# Reading a nanobody interface, mutation by mutation

The target, a cupin domain-containing protein from Actinomycetes: MPRILARTDQRTAPAGEGESGAVWKLQEEQRDLDSNIIALLPEGTIDAHTGPDLDVLIHVLAGSGQLATELDTLELMPGALVWLPRRSRRQFTAGPEGLRYLTVHQRRQALVLDAPPSRTAP

The starting nanobody: QVQLQESGGGLVQPGGSLRLSCAASGRILRGAAMSWFRQAPGKEREFVATAVWSSDLTFYADSVQGRFTVSRDNAKNTVYLQMNSLKPEDTAVYYCAISESWEDFEGPDYWGQGTQVTVSS

This is the structural model for those sequences.
């Protein structure tokens, strides 16, 4: 049933000290999408890497930061809506107040091909 | 190709603690995540926790938040799960897993063999 999952204007509070991570995660049992609100501590980083074979949409909620890509370094500020194509390079650096952003991407559906754990546990 | 070996499972009383380890053999990509999943008898496998290999990002299921801590030692290709305040509901086979792209940490590419954790009085 359609419902309000969260209010993102109430998830701008700073992350707890000593840990960056998800402060919210979509937990619908049947879903085609995965979504998280990611919090990076002040000056926190996600090292340069190639992203998944899935497109990712990002919406910056709070704080500041930089996103380095193959072509440019983008300034991240609240309200930024960012497109990360599949397999693109990305590096995140949070600003002095940290960074919070929402992510959305497709949920992979081929569990039988990727991980048959319920039938033959490794 | 990556192979995973869990250890540290066992029997523990409610309220107790246990530390799981998972050692990876083979190359772990910078964008990867190492995760813990668990499966209780008669239930589907569920996500527990993730450590992103090249950052301090960690992710937890709501049911373990505040009680479990995931950590990693990149030099040893090892991820740990510190489980505190254990409850009977935490009884399950715990699996280590790797997602080659941390952004899709709920879609692992490699699985370990599993280690049994039993919480009972």
């Amino acid at each position: 049933m359609p419902r309000i999952l969260a209010r993102t204007d109430q998830r701008t509070a700073p992350a707890g000290e000593g840990e960056s991570g998800a402060v919210w995660k979509l937990q619908e049992e049947q879903r085609d999408l995965d979504s998280n609100i990611i919090a990076l501590l002040p000056e926190g980083t996600i090292d340069a890497h190639t992203g998944p074979d899935l497109d990712v949409l990002i919406h910056v909620l709070a704080g500041s930061g930089q996103l380095a890509t193959e072509l440019d370094t983008l300034e991240l500020m609240p309200g930024a809506l960012v497109w990360l194509p599949r397999r693109s390079r990305r590096q995140f650096t949070a600003g002095p107040e940290g960074l919070r952003y929402l992510t959305v991407h497709q949920r992979r559906q081929a569990l039988v091909l990727d991980a048959p754990p319920s039938r033959t546990a490794p | 190709q990556v192979q995973l070996q869990e250890s540290g499972g066992g029997l523990v009383q409610p309220g107790g603690s246990l530390r799981l380890s998972c050692a990876a053999s083979g190359r772990i990509l910078r964008g990867a995540a190492m995760s813990w999943f668990r499966q209780a008898p008669g239930k589907e496998r569920e996500f527990v926790a993730t450590a992103v290999w090249s950052s301090d990002l960690t992710f937890y299921a709501d049911s373990v938040q505040g009680r479990f801590t995931v950590s990693r030692d990149n030099a040893k290709n090892t991820v740990y799960l510190q489980m505190n305040s254990l409850k009977p509901e935490d009884t399950a086979v715990y699996y280590c897993a790797i997602s080659e792209s941390w952004e899709d940490f709920e879609g692992p590419d490699y699985w370990g063999q599993g280690t049994q954790v039993t919480v009972s009085s």

The site spans target strands bearing Lys25, Asn36, Ile38 and Ile46, loops bearing Ser20, His49, Pro52 and Arg90, and a helix bearing Arg108. Numbering runs sequentially along each chain, not by an antibody scheme. All structures and binding outcomes here are computed rather than measured. The starting nanobody is the first lead.

## 1. Ser101→Arg

Is the Ser101→Arg variant a stronger binder than the current lead? No, it is predicted to be far weaker. Ser101 in CDR3 rests against target Pro52, and with arginine no reliable complex emerges. The long, charged side chain probably does not fit.

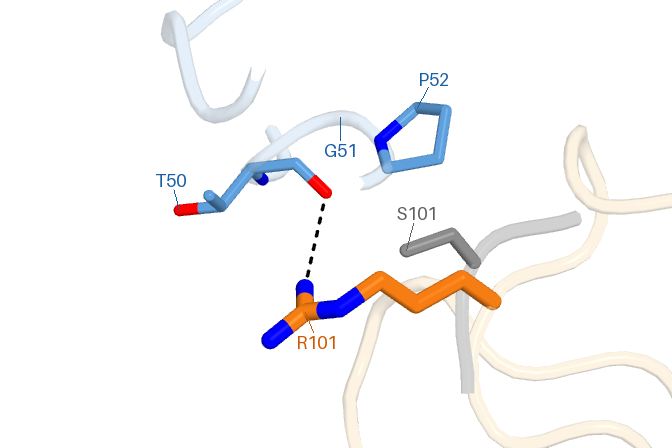
Ser101→Arg near target Thr50, Gly51 and Pro52, with the old side chain gray, the new one orange and target residues blue. The close-ups each come from a single predicted structure, whose polar contacts are dashed; the text counts only contacts that most of the models share.

## 2. Gly31→Thr

Is binding lost with Gly31→Thr? Yes, predicted binding declines sharply. Gly31 in CDR1 only grazes target His49, yet threonine leaves the binder without a dependable placement. The loop may need glycine's small size or backbone freedom.

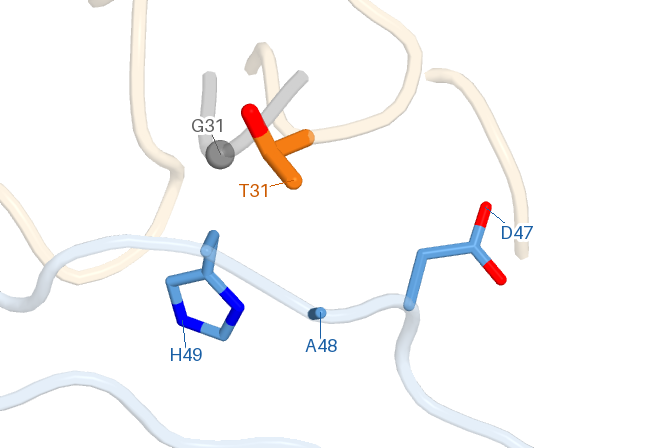
Gly31→Thr near target Asp47, Ala48 and His49.

## 3. Thr58→Lys and Glu106→Leu

Were the binder to carry Thr58→Lys and Glu106→Leu, how would it fare? Likely better than the current lead. In CDR2, a glancing Thr58 contact becomes a backbone-to-backbone hydrogen bond with target Ser20. In CDR3, Leu106 gives up salt bridges to target Lys25 and Arg31 but ends a like-charge encounter with Asp34.

The binder shifts: its Phe105 leaves target Lys25, which framework Tyr60 and Asp62 now engage, and its Trp102 reaches target Ile38. Neither mutation can be credited alone, and both carry forward.

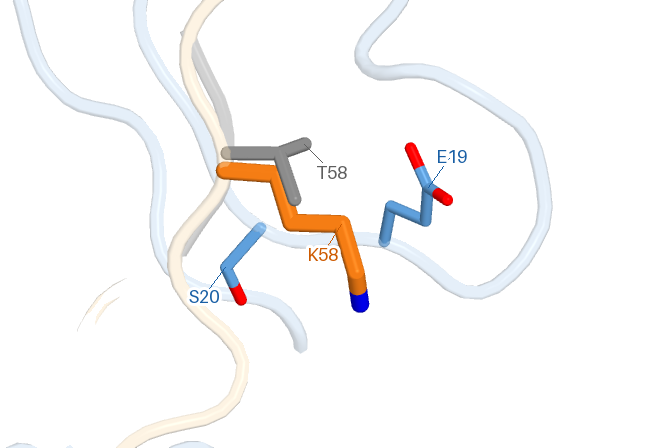
Thr58→Lys near target Glu19 and Ser20.

## 4. Phe105→Leu

How does Phe105→Leu change binding? It is predicted to erode it. Phe105 in CDR3 merely brushes target Asn36, whereas leucine lies against target Asp34 and His105. The binder moves, and its Ser55, Leu57 and Trp102 lose contacts with target Thr45, Leu40 and Ile38, respectively, which may outweigh the new packing.

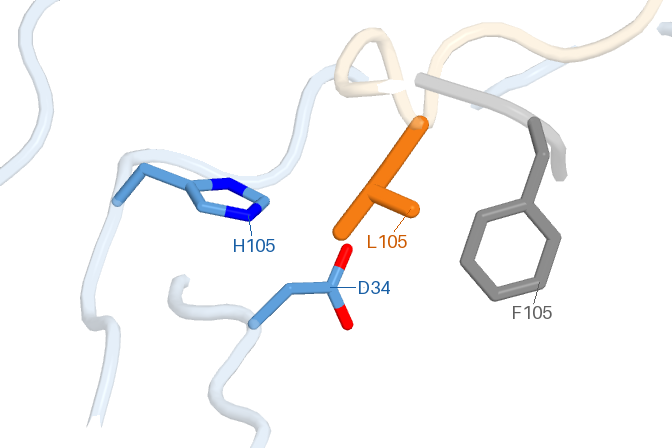
Phe105→Leu near target Asp34 and His105, with the old binder overlaid on the new pose.

## 5. Ser55→Asn and Leu57→Phe

What impact do Ser55→Asn and Leu57→Phe have on binding strength? Predicted strength decreases greatly. In CDR2, Asn55 loses serine's hydrogen bond to the target Thr45 backbone and its packing against Ile46. Phe57 adds target Ile38 to leucine's contacts, but binder Lys58 loses its bond to Ser20. The extra bulk may unseat the loop, though the two effects cannot be separated.

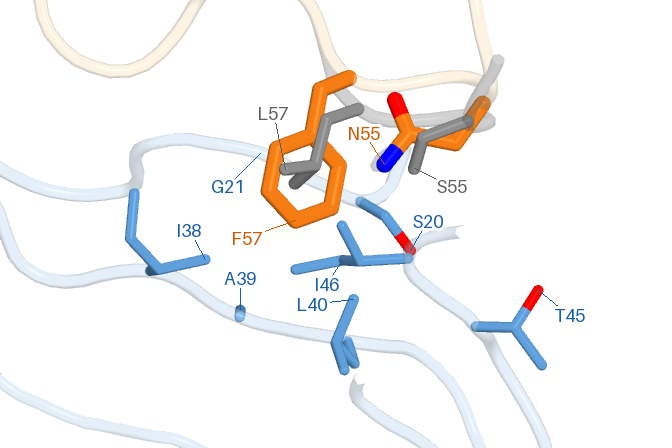
Ser55→Asn and Leu57→Phe near target Ser20, Ile38, Leu40, Thr45 and Ile46.

## 6. Lys58→Arg and Asp104→Gly

Do Lys58→Arg and Asp104→Gly weaken or strengthen the grip? They weaken the modelled grip. Arg58 keeps the backbone bond to target Ser20 and adds packing against Glu19. Gly104 in CDR3 forfeits aspartate's salt bridge to target Arg108, and the shifted binder also loses the bridge from its Asp62 to target Lys25. These lost charge pairs are a plausible cause.

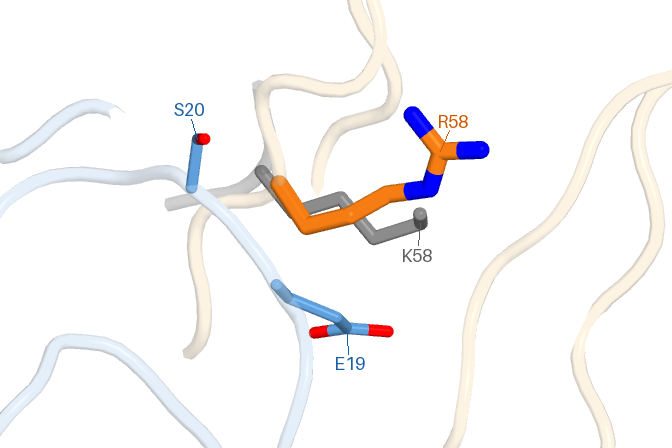
Lys58→Arg near target Glu19 and Ser20.

## 7. Phe105→Tyr

Is the Phe105→Tyr variant a stronger binder than the current lead? Yes, it is predicted to be stronger. A faint contact with target Asn36 becomes both packing and a hydrogen bond. Tyrosine keeps the ring and adds a hydroxyl, which likely suits this polar amide. The mutation carries forward.

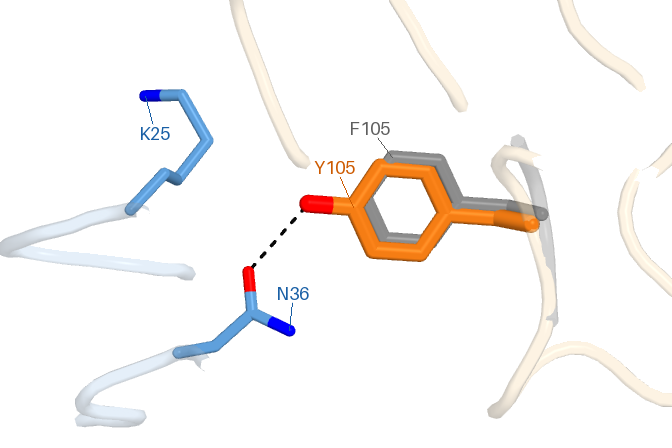
Phe105→Tyr near target Lys25 and Asn36.

## 8. Trp53→Arg

Is binding lost with Trp53→Arg? No, a gain is predicted. Neither side chain at this CDR2 position touches the target steadily, so the effect is probably indirect. Neighboring binder Ser54 gains a backbone-to-backbone hydrogen bond with target Asp47, suggesting a better-seated loop. Arg53 joins the current lead.

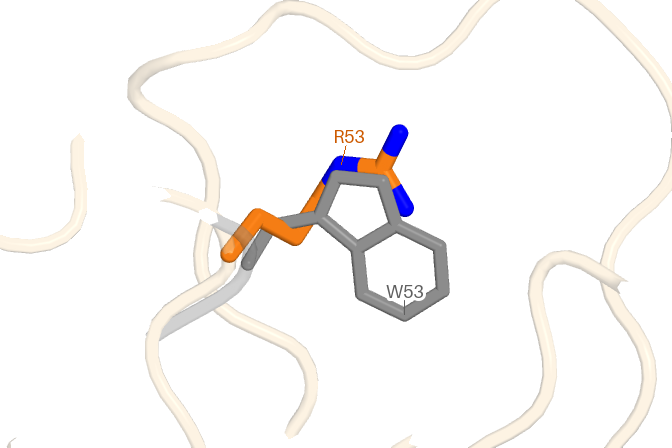
Trp53→Arg, with no target residue close enough to be drawn.

## 9. Lys58→Arg

Were the binder to carry Lys58→Arg alone, how would it fare? Likely on par with the current lead. Both residues make the backbone bond to target Ser20, and arginine's packing against Glu19 brings no evident benefit, so Lys58 stays. This points to Asp104→Gly as the liability in variant 6, although the lead has since changed.

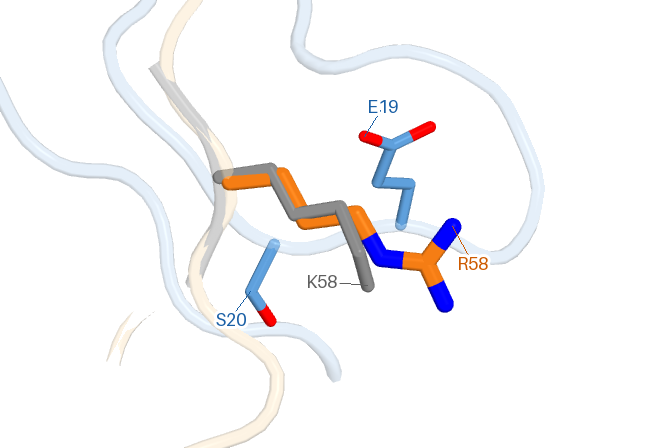
Lys58→Arg near target Glu19 and Ser20.

## 10. Tyr105→Arg

How does Tyr105→Arg change binding? It erodes predicted binding. Arginine abandons target Asn36 for a salt bridge with Asp34 and hydrogen bonds to the Leu26 and Ser35 backbones, but approaches the like-charged Arg31. The binder shifts, pulling its Asp62 from target Lys25 and Gln27, and its Trp102 from Ile38. As with leucine here, new local contacts seem to cost better ones elsewhere.

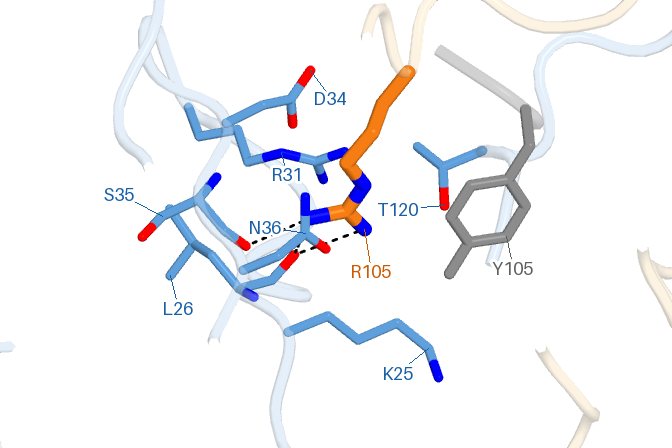
Tyr105→Arg near target Arg31, Asp34 and Asn36, with the old binder overlaid on the new pose.

## 11. Leu57→Ile

What impact does Leu57→Ile have on binding strength? Predicted strength is essentially unaffected. Isoleucine still covers target Ser20, Leu40 and Ile46, though it misses Gly21 and binder Trp102 slips off target Ile38. This largely hydrophobic patch appears to accept either isomer, and Leu57 stays.

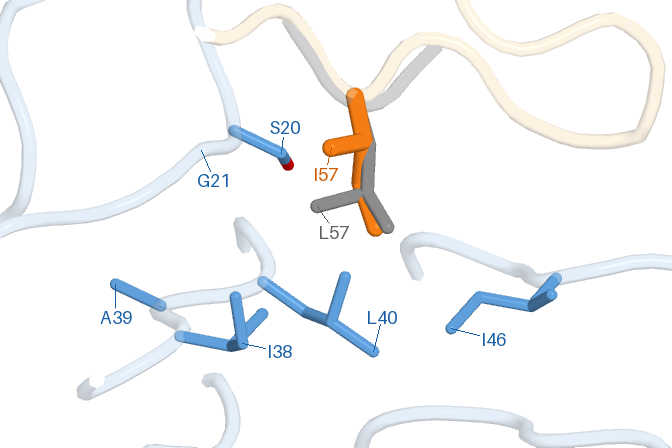
Leu57→Ile near target Ser20, Gly21, Leu40 and Ile46.

## 12. Asp56→Gly

Does Asp56→Gly weaken or strengthen the grip? It is expected to weaken it. Either residue only skims target Ser20 and Thr45, and binder Tyr95 and Trp111 even gain packing against target Pro116 and Pro117. The contacts do not explain the decline; glycine may loosen CDR2.

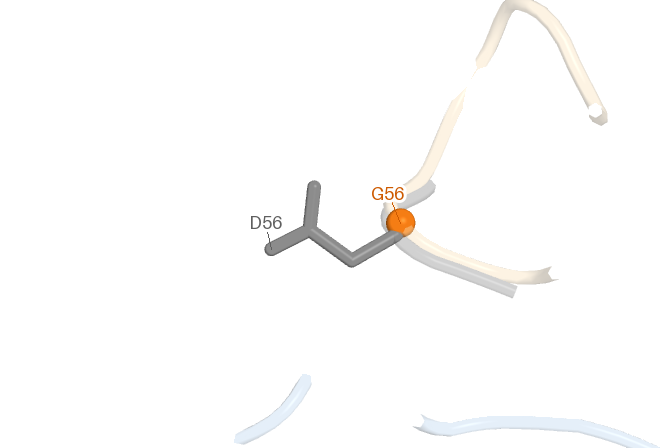
Asp56→Gly, with no target residue close enough to be drawn.

## 13. Glu103→Leu

Is the Glu103→Leu variant a stronger binder than the current lead? No, it is far weaker in the prediction. Glu103 in CDR3 forms a salt bridge with target Arg90, hydrogen-bonds to His49, packs against Pro52 and makes a backbone hydrogen bond to His105. Leucine has neither charge nor a polar tip, which probably explains why no convincing complex forms.

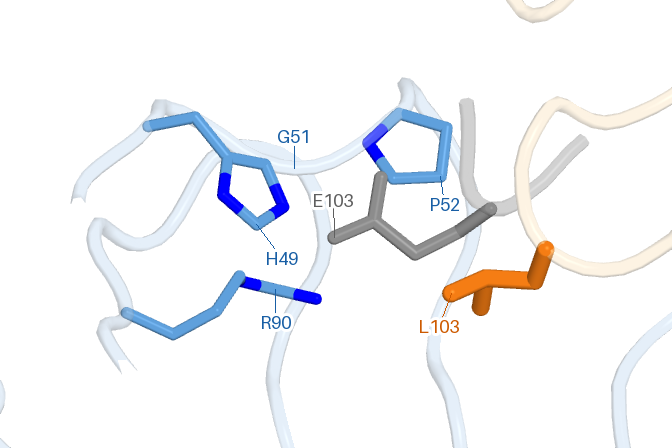
Glu103→Leu near target His49, Pro52 and Arg90.

## 14. Ser55→Ile and Lys58→Tyr

Is binding lost with Ser55→Ile and Lys58→Tyr? Yes, modelled binding falls steeply, and the binder's position becomes uncertain. Isoleucine lacks a hydroxyl to offer the target Thr45 backbone, while tyrosine brings a large ring beside Ser20. Both variants that replace Ser55 fare much worse, but neither isolates that mutation.

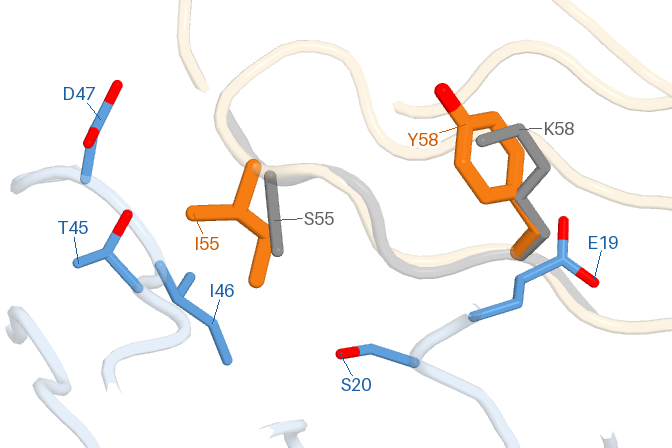
Ser55→Ile and Lys58→Tyr near target Ser20, Thr45 and Ile46, with the variant overlaid on the earlier pose.

## 15. Trp102→Ser

Were the binder to carry Trp102→Ser, how would it fare? Likely far worse than the current lead. Trp102 in CDR3 spans target Ile38, Ile46 and His49 and hydrogen-bonds to the histidine. Serine is presumably too small to fill that space, and no trustworthy pose results.

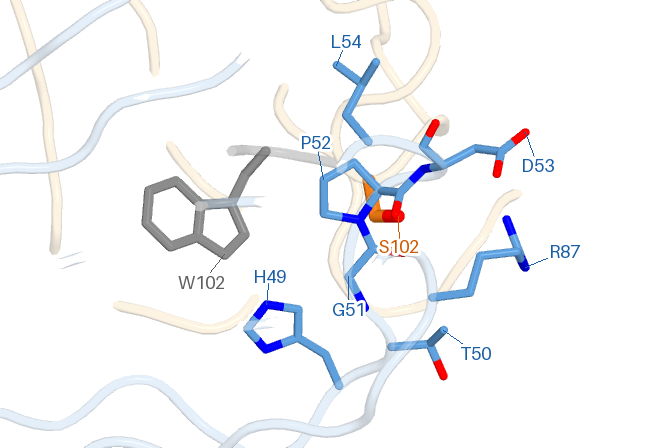
Trp102→Ser near target His49 and Pro52, with the variant overlaid on the earlier pose.

## 16. Phe59→Tyr and Tyr105→Leu

How do Phe59→Tyr and Tyr105→Leu change binding? They are predicted to erode it severely. Tyr59 in CDR2 keeps phenylalanine's packing against target Ala22 and Ile38, but Leu105 loses Asn36 and finds no steady partner. Binder Asp62 and Trp102 also shed contacts. Leucine is suspect after variant 4, though Tyr59 may contribute.

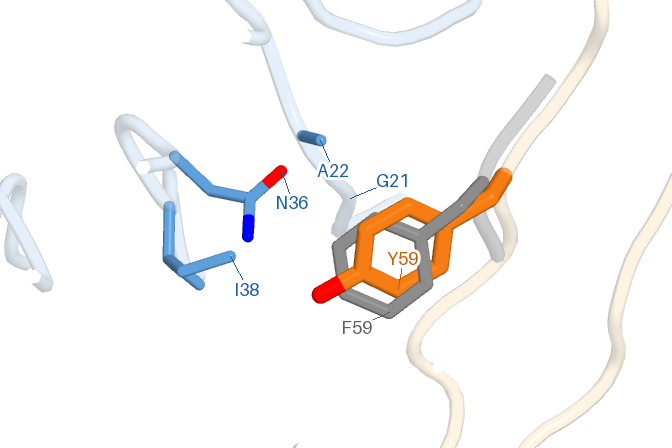
Phe59→Tyr near target Ala22, Asn36 and Ile38.

## 17. Glu103→Gln

What impact does Glu103→Gln have on binding strength? Predicted strength drops sharply. Glutamine still packs against target Pro52, but the links to Arg90, His49 and His105 vanish and the binder shifts. Since even this near match in shape fares poorly, as leucine does, the negative charge appears to be what matters.

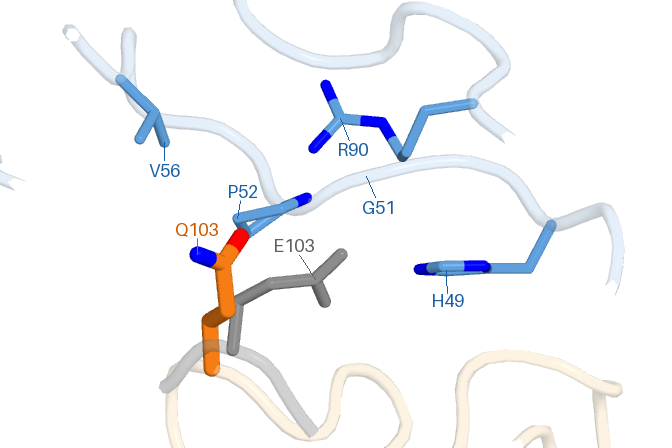
Glu103→Gln near target His49, Pro52 and Arg90.

## What the target wants

The best design is variant 8, which carries Trp53→Arg, Thr58→Lys, Phe105→Tyr and Glu106→Leu. Its modelled interface is confident, and it is predicted to bind far better than the starting nanobody.

Its sequence: QVQLQESGGGLVQPGGSLRLSCAASGRILRGAAMSWFRQAPGKEREFVATAVRSSDLKFYADSVQGRFTVSRDNAKNTVYLQMNSLKPEDTAVYYCAISESWEDYLGPDYWGQGTQVTVSS

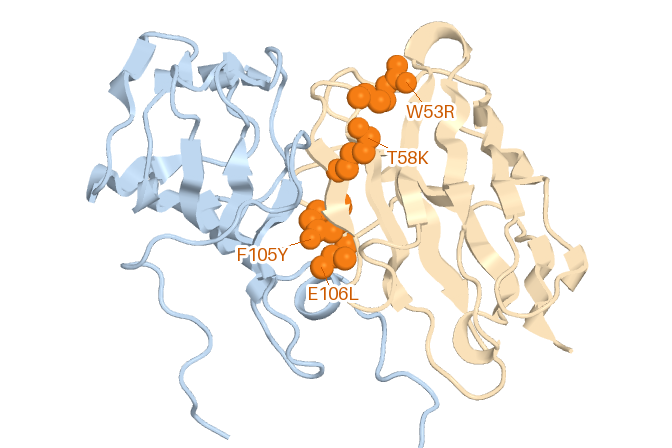
The final complex, with the target pale blue, the binder pale orange and side chains that differ from the start as orange spheres.

In CDR3, the predictions favor a small Ser101 against target Pro52, a large Trp102 across Ile38, Ile46 and His49, an acidic Glu103 facing Arg90, and Tyr105 bonded to Asn36. They probably also favor an acidic residue at binder position 104, opposite target Arg108.

In CDR2, they favor leucine or isoleucine at 57 over target Leu40 and Ile46, lysine or arginine at 58, and Arg53, which seems to act indirectly. The best design also keeps Ser55 by target Thr45, Phe59 on Ala22 and Ile38, and framework Asp62 paired with Lys25.

The predictions argue against arginine at binder position 101, threonine at 31, glycine at 56, shrinking Trp102, neutralizing Glu103, and leucine or arginine at 105. An added contact is no assurance of better predicted binding when it displaces the rest of the interface.